# Substitutions in a helical minibinder against a phosphate transport regulator

The binder covered a mostly helical face of its target, a phosphate transport regulator. One end of this surface was crowded with aspartates and glutamates, the middle offered tyrosines among polar side chains, and the other end ran into a loop bearing a phenylalanine. Every structure and binding outcome described here was computed rather than measured.

Target sequence: MRFRVTPHDSSFFDIMAETADCLVRGSALLVQILNADMKDRKELAAKLHEVENEADGFTHKLYQKLNQTFVTPLDRDDLYLLASNMDDCMDYMDEAGDLIVLYKIGELPKRVVAQVNVLQRCAELTAEAAPRLRSMDSLRDYWVEINRLENEADREYRRLLADLFEKEDDPKRIIKLKDIITSLERGVDAFERLANAVETIAVKES

Starting binder sequence: SASARRARRRRIRRAYKERLRVLFRDYSEREREAYREFGGDPALQRAAFRAFQPEYDRKEREYYEALQ

A model of the two together, with the target as the first chain:
């Protein structure tokens, strides 16, 4: 780890906090898509995509700043990894919302609702943790809870896959649902990768 | 359609992110090498940064422009 000599450059952390706020807004929209009548889902998915575009802009801004800054407040790899994992979280939520609309999926299984609730909780925890990334203090509860949520989500995801292949008779519906649940699981995995990166960085900085 | 355009952008964006992952890993390795060689001299570290930074800035910009 490199020694930091300019502690005042907080713009990386401001950008990441803005991105974390996008994750909260995106996850809330994904919950709304699940609760909405089918006719209303297209408008909600468009709003989710607007949030994804906003988050993408923050991610690009952070990447540009990484290239242009000689002394960074954390290792360059670490800042990239944090931003990249946040972007993945948003990307997979946006994809899931888009697929639900594209596939006209109708009723979603209860376990899919549970997956989205986990995503929302992960997003909320990430936004709560974001102000503390600047100091890397008091983040253990964050990554421990994200890892707990991911373990539960992984077990539910595996049950959902098993149920899908055993109980659904329509191969088109199987493919559609599998795509959606896979995208949601990848979103949870991205939150776990983000939390693991935070843990690794926090250990280095301690 | 709007959905088709979003799907295409996601695929291109994911390819862009893979290229960036390789780029930033390589950049960080060159920075670590410069620190190992020049760590006792901040002016030489800055000179090394100035020598290789434009390549990485140009490549990131090129990759991002391909998304537009």
């Amino acid at each position: 780890m490199r020694f930091r000599v300019t502690p005042h450059d907080s713009s990386f952390f401001d950008i990441m906090a803005e991105t974390a706020d996008c994750l909260v807004r995106g996850s809330a929209l994904l919950v709304q898509i699940l609760n909405a009548d089918m006719k209303d889902r297209k408008e909600l998915a468009a709003k989710l995509h607007e949030v994804e575009n906003e988050a993408d802009g923050f991610t690009h801004k952070l990447y540009q700043k990484l290239n242009q800054t000689f002394v960074t407040p954390l290792d360059r790899d670490d800042l990239y990894l944090l931003a990249s994992n946040m972007d993945d979280c948003m990307d997979y939520m946006d994809e899931a919302g888009d697929l639900i609309v594209l596939y006209k999926i109708g009723e979603l299984p209860k376990r899919v609702v549970a997956q989205v609730n986990v995503l929302q909780r992960c997003a909320e925890l990430t936004a709560e943790a974001a102000p503390r990334l600047r100091s890397m203090d008091s983040l253990r509860d964050y990554w421990v809870e994200i890892n707990r949520l991911e373990n539960e989500a992984d077990r539910e995801y595996r049950r959902l896959l098993a149920d899908l292949f055993e109980k659904e008779d329509d191969p088109k519906r199987i493919i559609k649902l599998k795509d959606i649940i896979t995208s949601l699981e990848r979103g949870v995995d991205a939150f776990e990768r983000l939390a693991n990166a935070v843990e690794t960085i926090a250990v280095k900085e301690s | 359609s709007a959905s088709a355009r979003r799907a295409r952008r996601r695929r291109i964006r994911r390819a862009y992110k893979e290229r960036l992952r390789v780029l930033f890993r390589d950049y960080s390795e060159r920075e670590r090498e410069a620190y190992r060689e020049f760590g006792g001299d901040p002016a030489l570290q800055r000179a090394a940064f100035r020598a290789f930074q434009p390549e990485y800035d140009r490549k990131e910009r090129e990759y991002y422009e391909a998304l537009q």

The binder had 68 residues and two helices. Its first helix laid basic side chains along the acidic patch and set L20 and F24 against target Y63 and Y80. Its second followed the target from H60 to F70. Each mutant was compared with the working design, meaning the best design up to that point.

## 1. Y to S at position 56

Binder Y56, in the second helix, only grazed target N67. Replacing it with serine was predicted to be harmless. The serine hydrogen-bonded to N67, but binder F24 lost contact with target Y63 and N67, perhaps offsetting the gain. The working design kept its tyrosine.

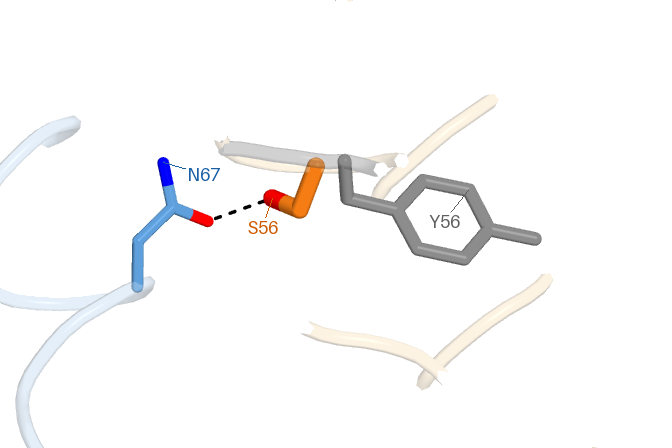
Y to S at position 56 beside target N67, with the old side chain gray, the new one orange and target residues blue. These views use one predicted model apiece and draw its polar contacts as dashes; the description keeps to bonds found in a majority of the models.

## 2. R to Q at position 46

In the second helix, binder R46 rested against target F70. The predicted effect of glutamine was neutral, and it was not adopted. It lay against the same ring, suggesting that this contact did not need a positive charge.

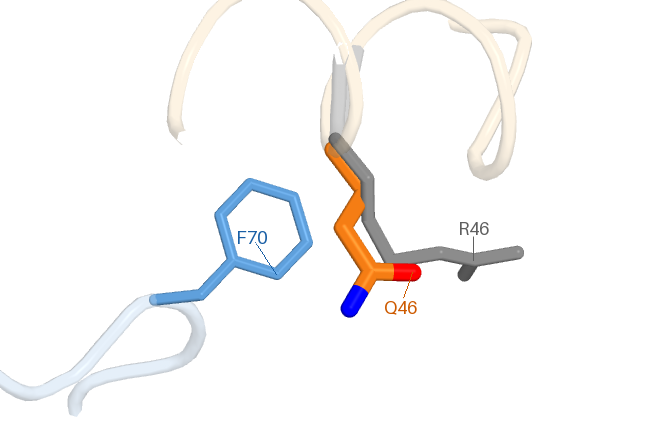
R to Q at position 46, with target F70.

## 3. R to Y at position 10

Binder R10 reached from the first helix to form salt bridges with target D94, E95 and D98. Tyrosine was computed to make little difference. It hydrogen-bonded to D94 and lay against E95, which may have compensated for the lost ion pairs. Arginine stayed.

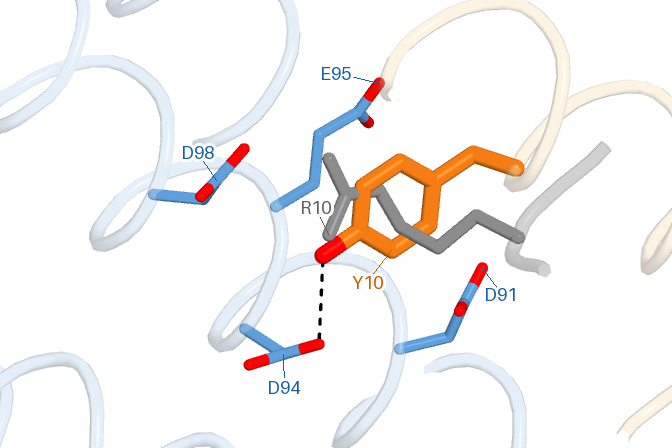
R to Y at position 10, with target D91, D94, E95 and D98.

## 4. F to M at position 49

The ring of binder F49, in the second helix, nestled against target Q68, T69, F70 and R76. Methionine was predicted to destabilize the complex and was discarded. It merely brushed F70, so a flexible chain probably could not fill the space beside this loop as the broad ring had.

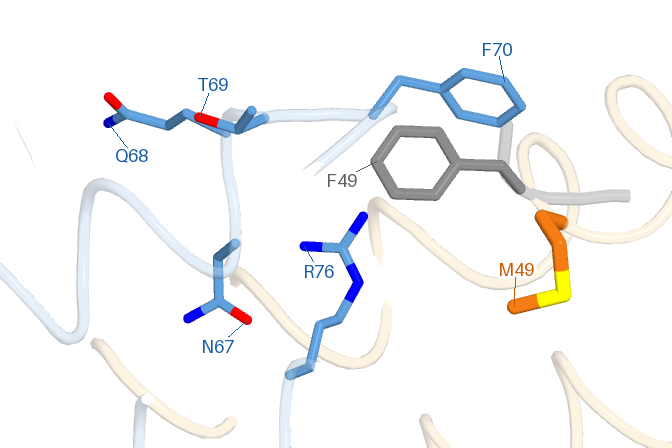
F to M at position 49, with target N67 through F70 and R76.

## 5. R to I at position 13

Binder R13, in the first helix, paired with target E52 and D56. Isoleucine was computed to be strongly unfavorable and was rejected. The mutant could not be placed reliably on the target, leaving its contacts unknown. A branched hydrocarbon would plausibly leave those carboxylates without a polar partner.

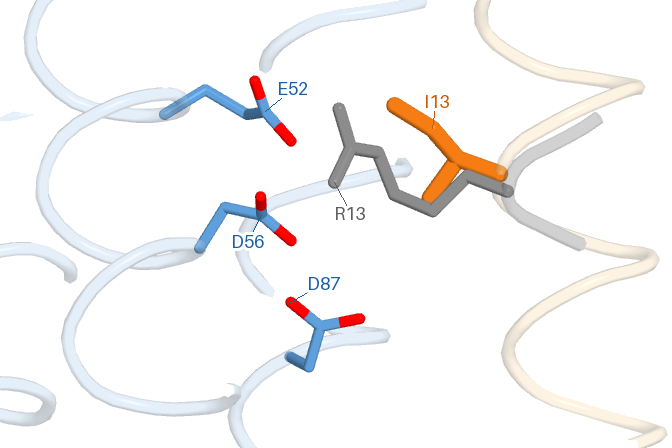
R to I at position 13, with the mutant laid onto the earlier design's pose near target E52, D56 and D87.

## 6. R to H at position 13

Histidine next replaced the same arginine, the partner of target E52 and D56. This substitution was predicted to be harmless, though it was not retained. Histidine hydrogen-bonded to target D56. Taken with the isoleucine result, this suggested that a polar partner for the acids mattered more than arginine itself.

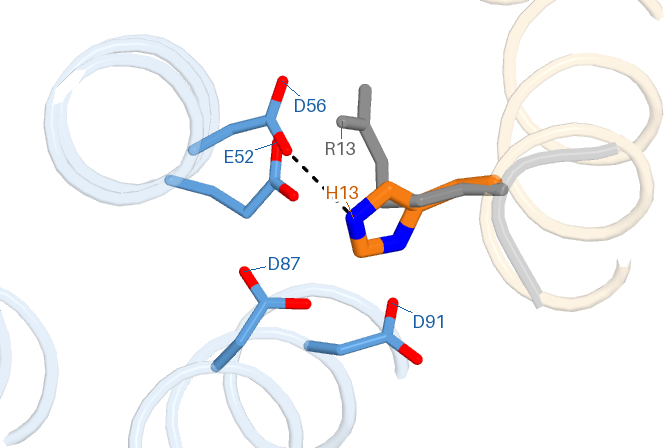
R to H at position 13, with target E52, D56, D87 and D91.

## 7. Y to E at position 56

This mutant put an acid in place of binder Y56, which lightly touched target N67. The predicted effect was negative, so tyrosine remained. No dependable bound arrangement emerged, and there were no contacts from which to explain the loss.

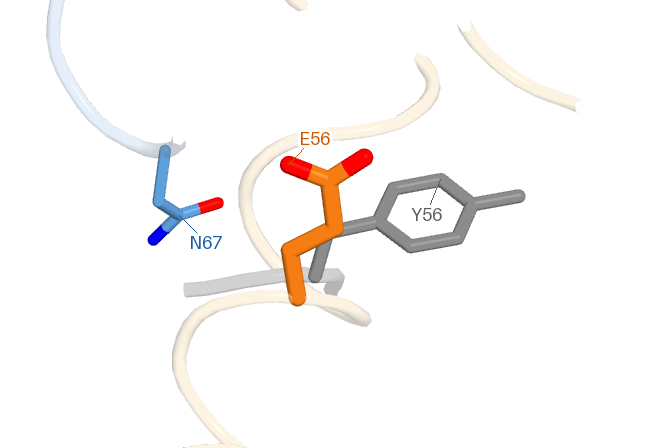
Y to E at position 56, with target N67.

## 8. S to H at position 28

Binder S28, in the first helix, sat against target D77 and hydrogen-bonded to it. Histidine was predicted to be harmful and was dropped. It preserved that bond and also reached target R76, but binder L20 lost contact with target Y63 and Y80, among other shifts. The bulkier ring may have nudged the helix off its central seat.

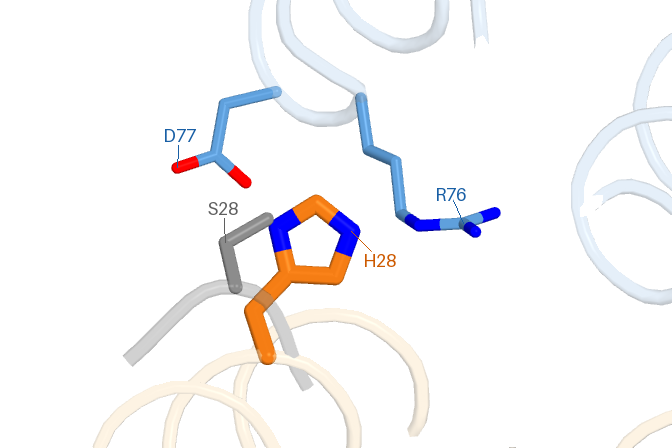
S to H at position 28, with target R76 and D77.

## 9. R to K at position 10

Lysine offered the same charge as binder R10, which bridged to target D94, E95 and D98. The exchange was computed to be neutral and was not carried forward. Lysine paired only with E95, and binder R14 lost its salt bridges too. Apparently this part of the interface had ion pairs to spare.

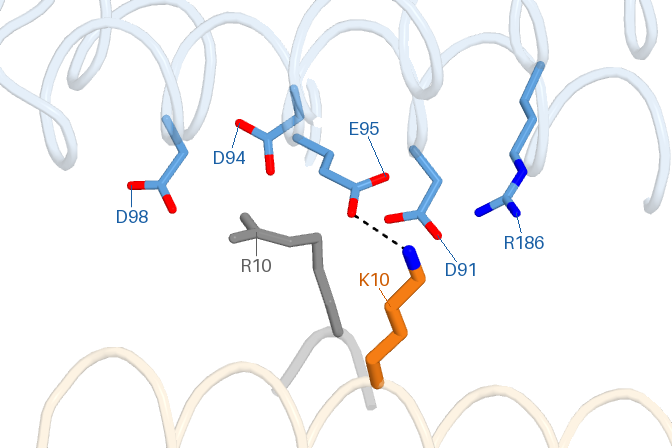
R to K at position 10, with target D91, D94, E95, D98 and R186.

## 10. R to Q at position 6

Early in the first helix, binder R6 leaned on target H49 and formed a salt bridge with D98. Glutamine was predicted to be harmless. It held the H49 contact without the bridge, suggesting that this peripheral charge was dispensable. The working design was unchanged.

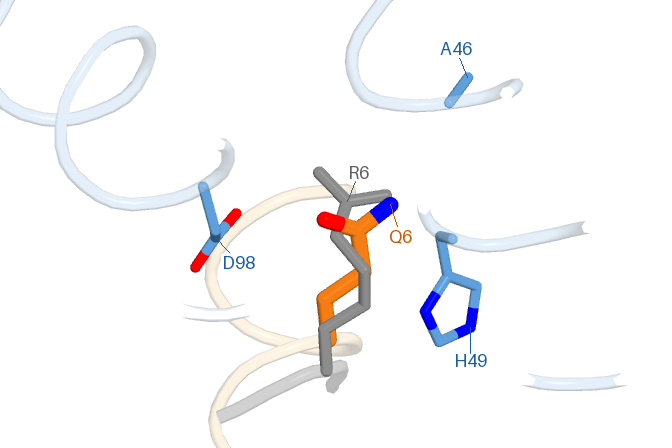
R to Q at position 6, with target A46, H49 and D98.

## 11. R to I at position 14

Binder R14, in the first helix, paired with target D91 and E95 and touched Y92. The predicted effect of isoleucine was negligible, and arginine stayed. Isoleucine made no lasting target contact, so the neighboring basic residues probably sufficed to engage the acidic patch.

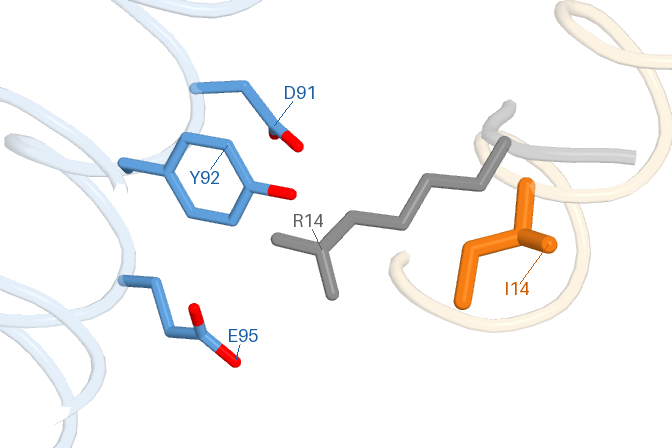
R to I at position 14, with target D91, Y92 and E95.

## 12. Y to V at position 35

Late in the first helix, binder Y35 had no persistent contact with the target. Valine was computed to be neither favorable nor unfavorable and was not kept. It touched target F3, while binder R32 lost its salt bridge to target D77, possibly an even trade.

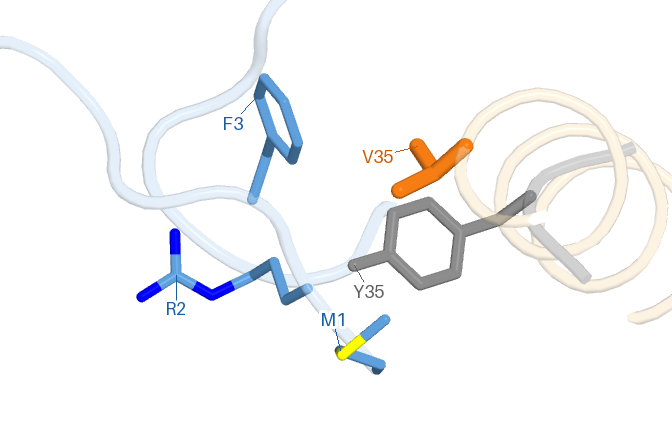
Y to V at position 35, with target M1, R2 and F3.

## 13. E to F at position 60

Binder E60, in the second helix, hydrogen-bonded to target H60 and lay against Y63. Phenylalanine was predicted to stabilize the complex, and this mutant became the working design. The ring spread across target H60, Y63, Q64 and N67, while binder K17 gained contact with target S84. Broader packing along the target helix probably outweighed the lost hydrogen bond.

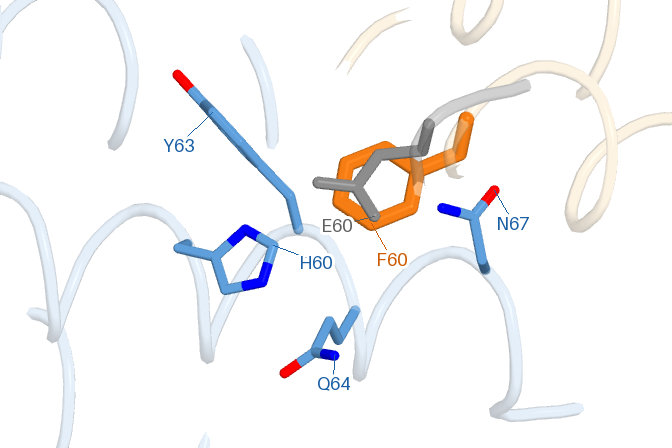
E to F at position 60, with target H60, Y63, Q64 and N67.

## 14. R to V at position 21

Midway along the first helix, binder R21 lay against target Y80. Valine was computed to be unfavorable and was set aside. It still touched Y80, but nearby packing shifted, and binder L20 lost target Y63. A short, branched side chain, less suited to a helix, may have altered how this segment sat.

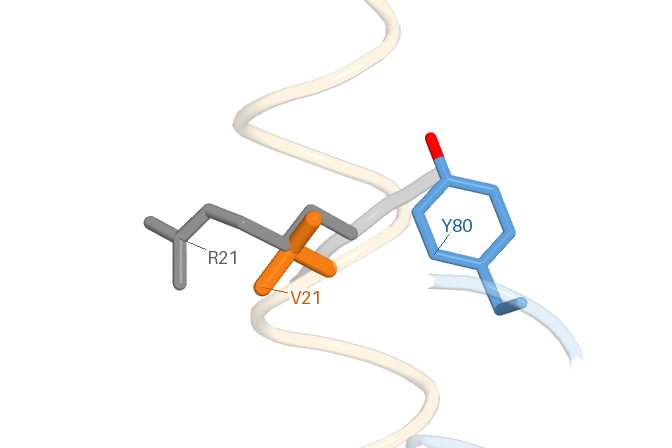
R to V at position 21, with target Y80.

## 15. K to R at position 17

Binder K17, in the first helix, bridged to target D87 and D88, hydrogen-bonded to Y80 and the backbone of S84, and fitted against S84 and D87. Arginine was predicted to be harmful, so lysine stayed. It added a salt bridge to target D91 but lost the S84 contacts and the packing against D87. Snug fit seemed to matter more than another ion pair.

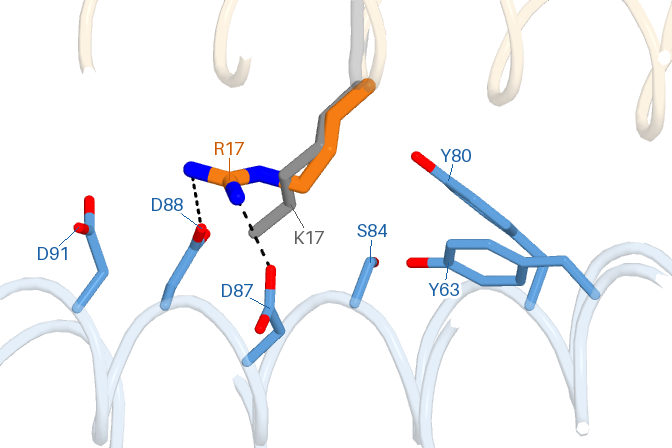
K to R at position 17, with target Y80, S84, D87, D88 and D91.

## 16. Y to R at position 27

Binder Y27, in the first helix, touched target N67 and R76 and hydrogen-bonded to the N67 backbone. The predicted effect of arginine was positive, and it joined F60 in the working design. It kept the backbone bond and added one to the N67 side chain, while binder E31 and Y35 reached target F3. These gains may have outweighed the cost of a positive charge beside target R76.

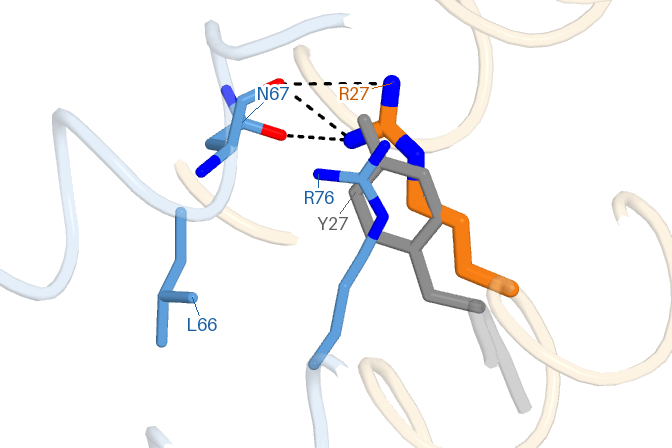
Y to R at position 27, with target L66, N67 and R76.

## 17. F to N at position 60

Binder F60 now covered target Y63, Q64 and N67. Asparagine was predicted to destabilize the complex, and phenylalanine was retained. The amide hydrogen-bonded to N67 but no longer reached Y63 or Q64. As with the original glutamate, a polar contact seemed worth less here than the ring's coverage.

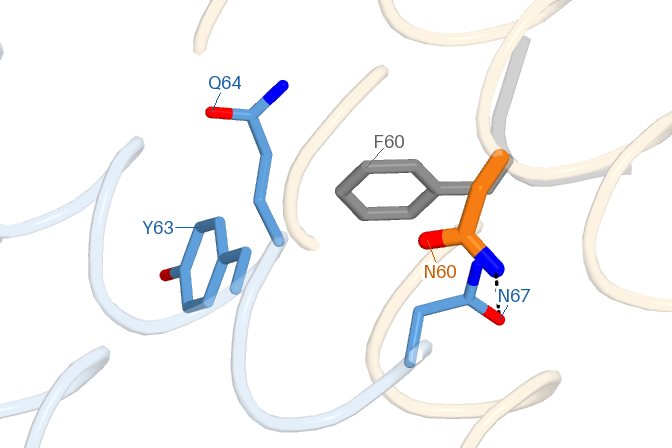
F to N at position 60, with target Y63, Q64 and N67.

## 18. Y to D at position 56

Binder Y56 still made only glancing contact with target N67. Aspartate was predicted to be helpful and entered the working design. It too hardly reached N67, so direct contacts did not explain the gain. Binder F24 regained target N67 and binder S28 regained a bond to the target D77 backbone, hinting at an indirect effect. Serine and glutamate had been tried before the substitutions at positions 27 and 60, so their different outcomes could reflect either side chain or context.

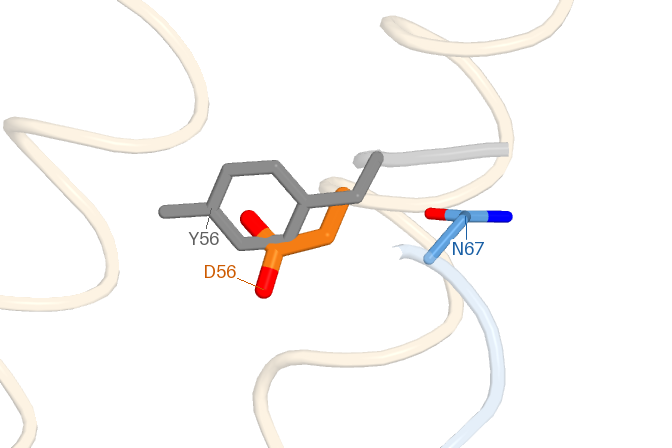
Y to D at position 56, with target N67.

## The final design

The best design combined E to F at position 60, Y to R at position 27 and Y to D at position 56. It was computed to be far more favorable than the start, with a confidently modelled interface.

Final binder sequence: SASARRARRRRIRRAYKERLRVLFRDRSEREREAYREFGGDPALQRAAFRAFQPEDDRKFREYYEALQ

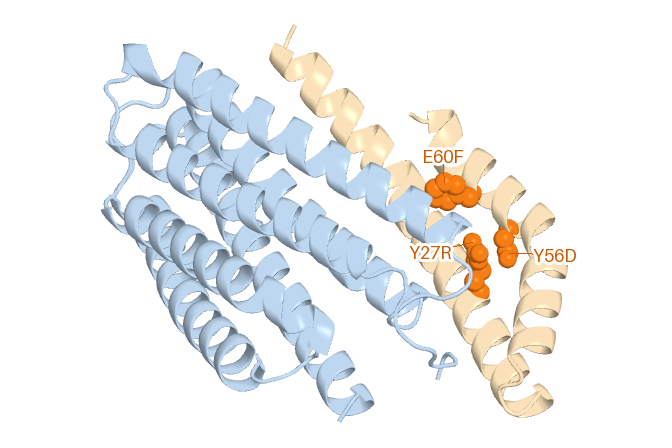
The whole final complex, with the target pale blue, the binder pale orange and side chains that differ from the start as orange spheres.

## What this target wants from a binder

The predictions favored aromatic rings at binder position 49, against the target's F70 loop, and at position 60, across target Y63, Q64 and N67. Arginine at position 27 supplied hydrogen bonds to target N67. Aspartate was favored at position 56 in the final context, for unclear reasons. Binder L20 and F24 formed the modelled hydrophobic center, although neither was varied.

Along the acidic patch, the predictions favored lysine at binder position 17 and a hydrogen-bond donor, arginine or histidine, at position 13. Positions 6, 10 and 14 each tolerated losing salt bridges. The changes to avoid, by these predictions, were isoleucine at 13 above all, along with arginine at 17, valine at 21, a bulky histidine at 28, glutamate at 56 in the starting context, and giving up the ring at 49 or 60.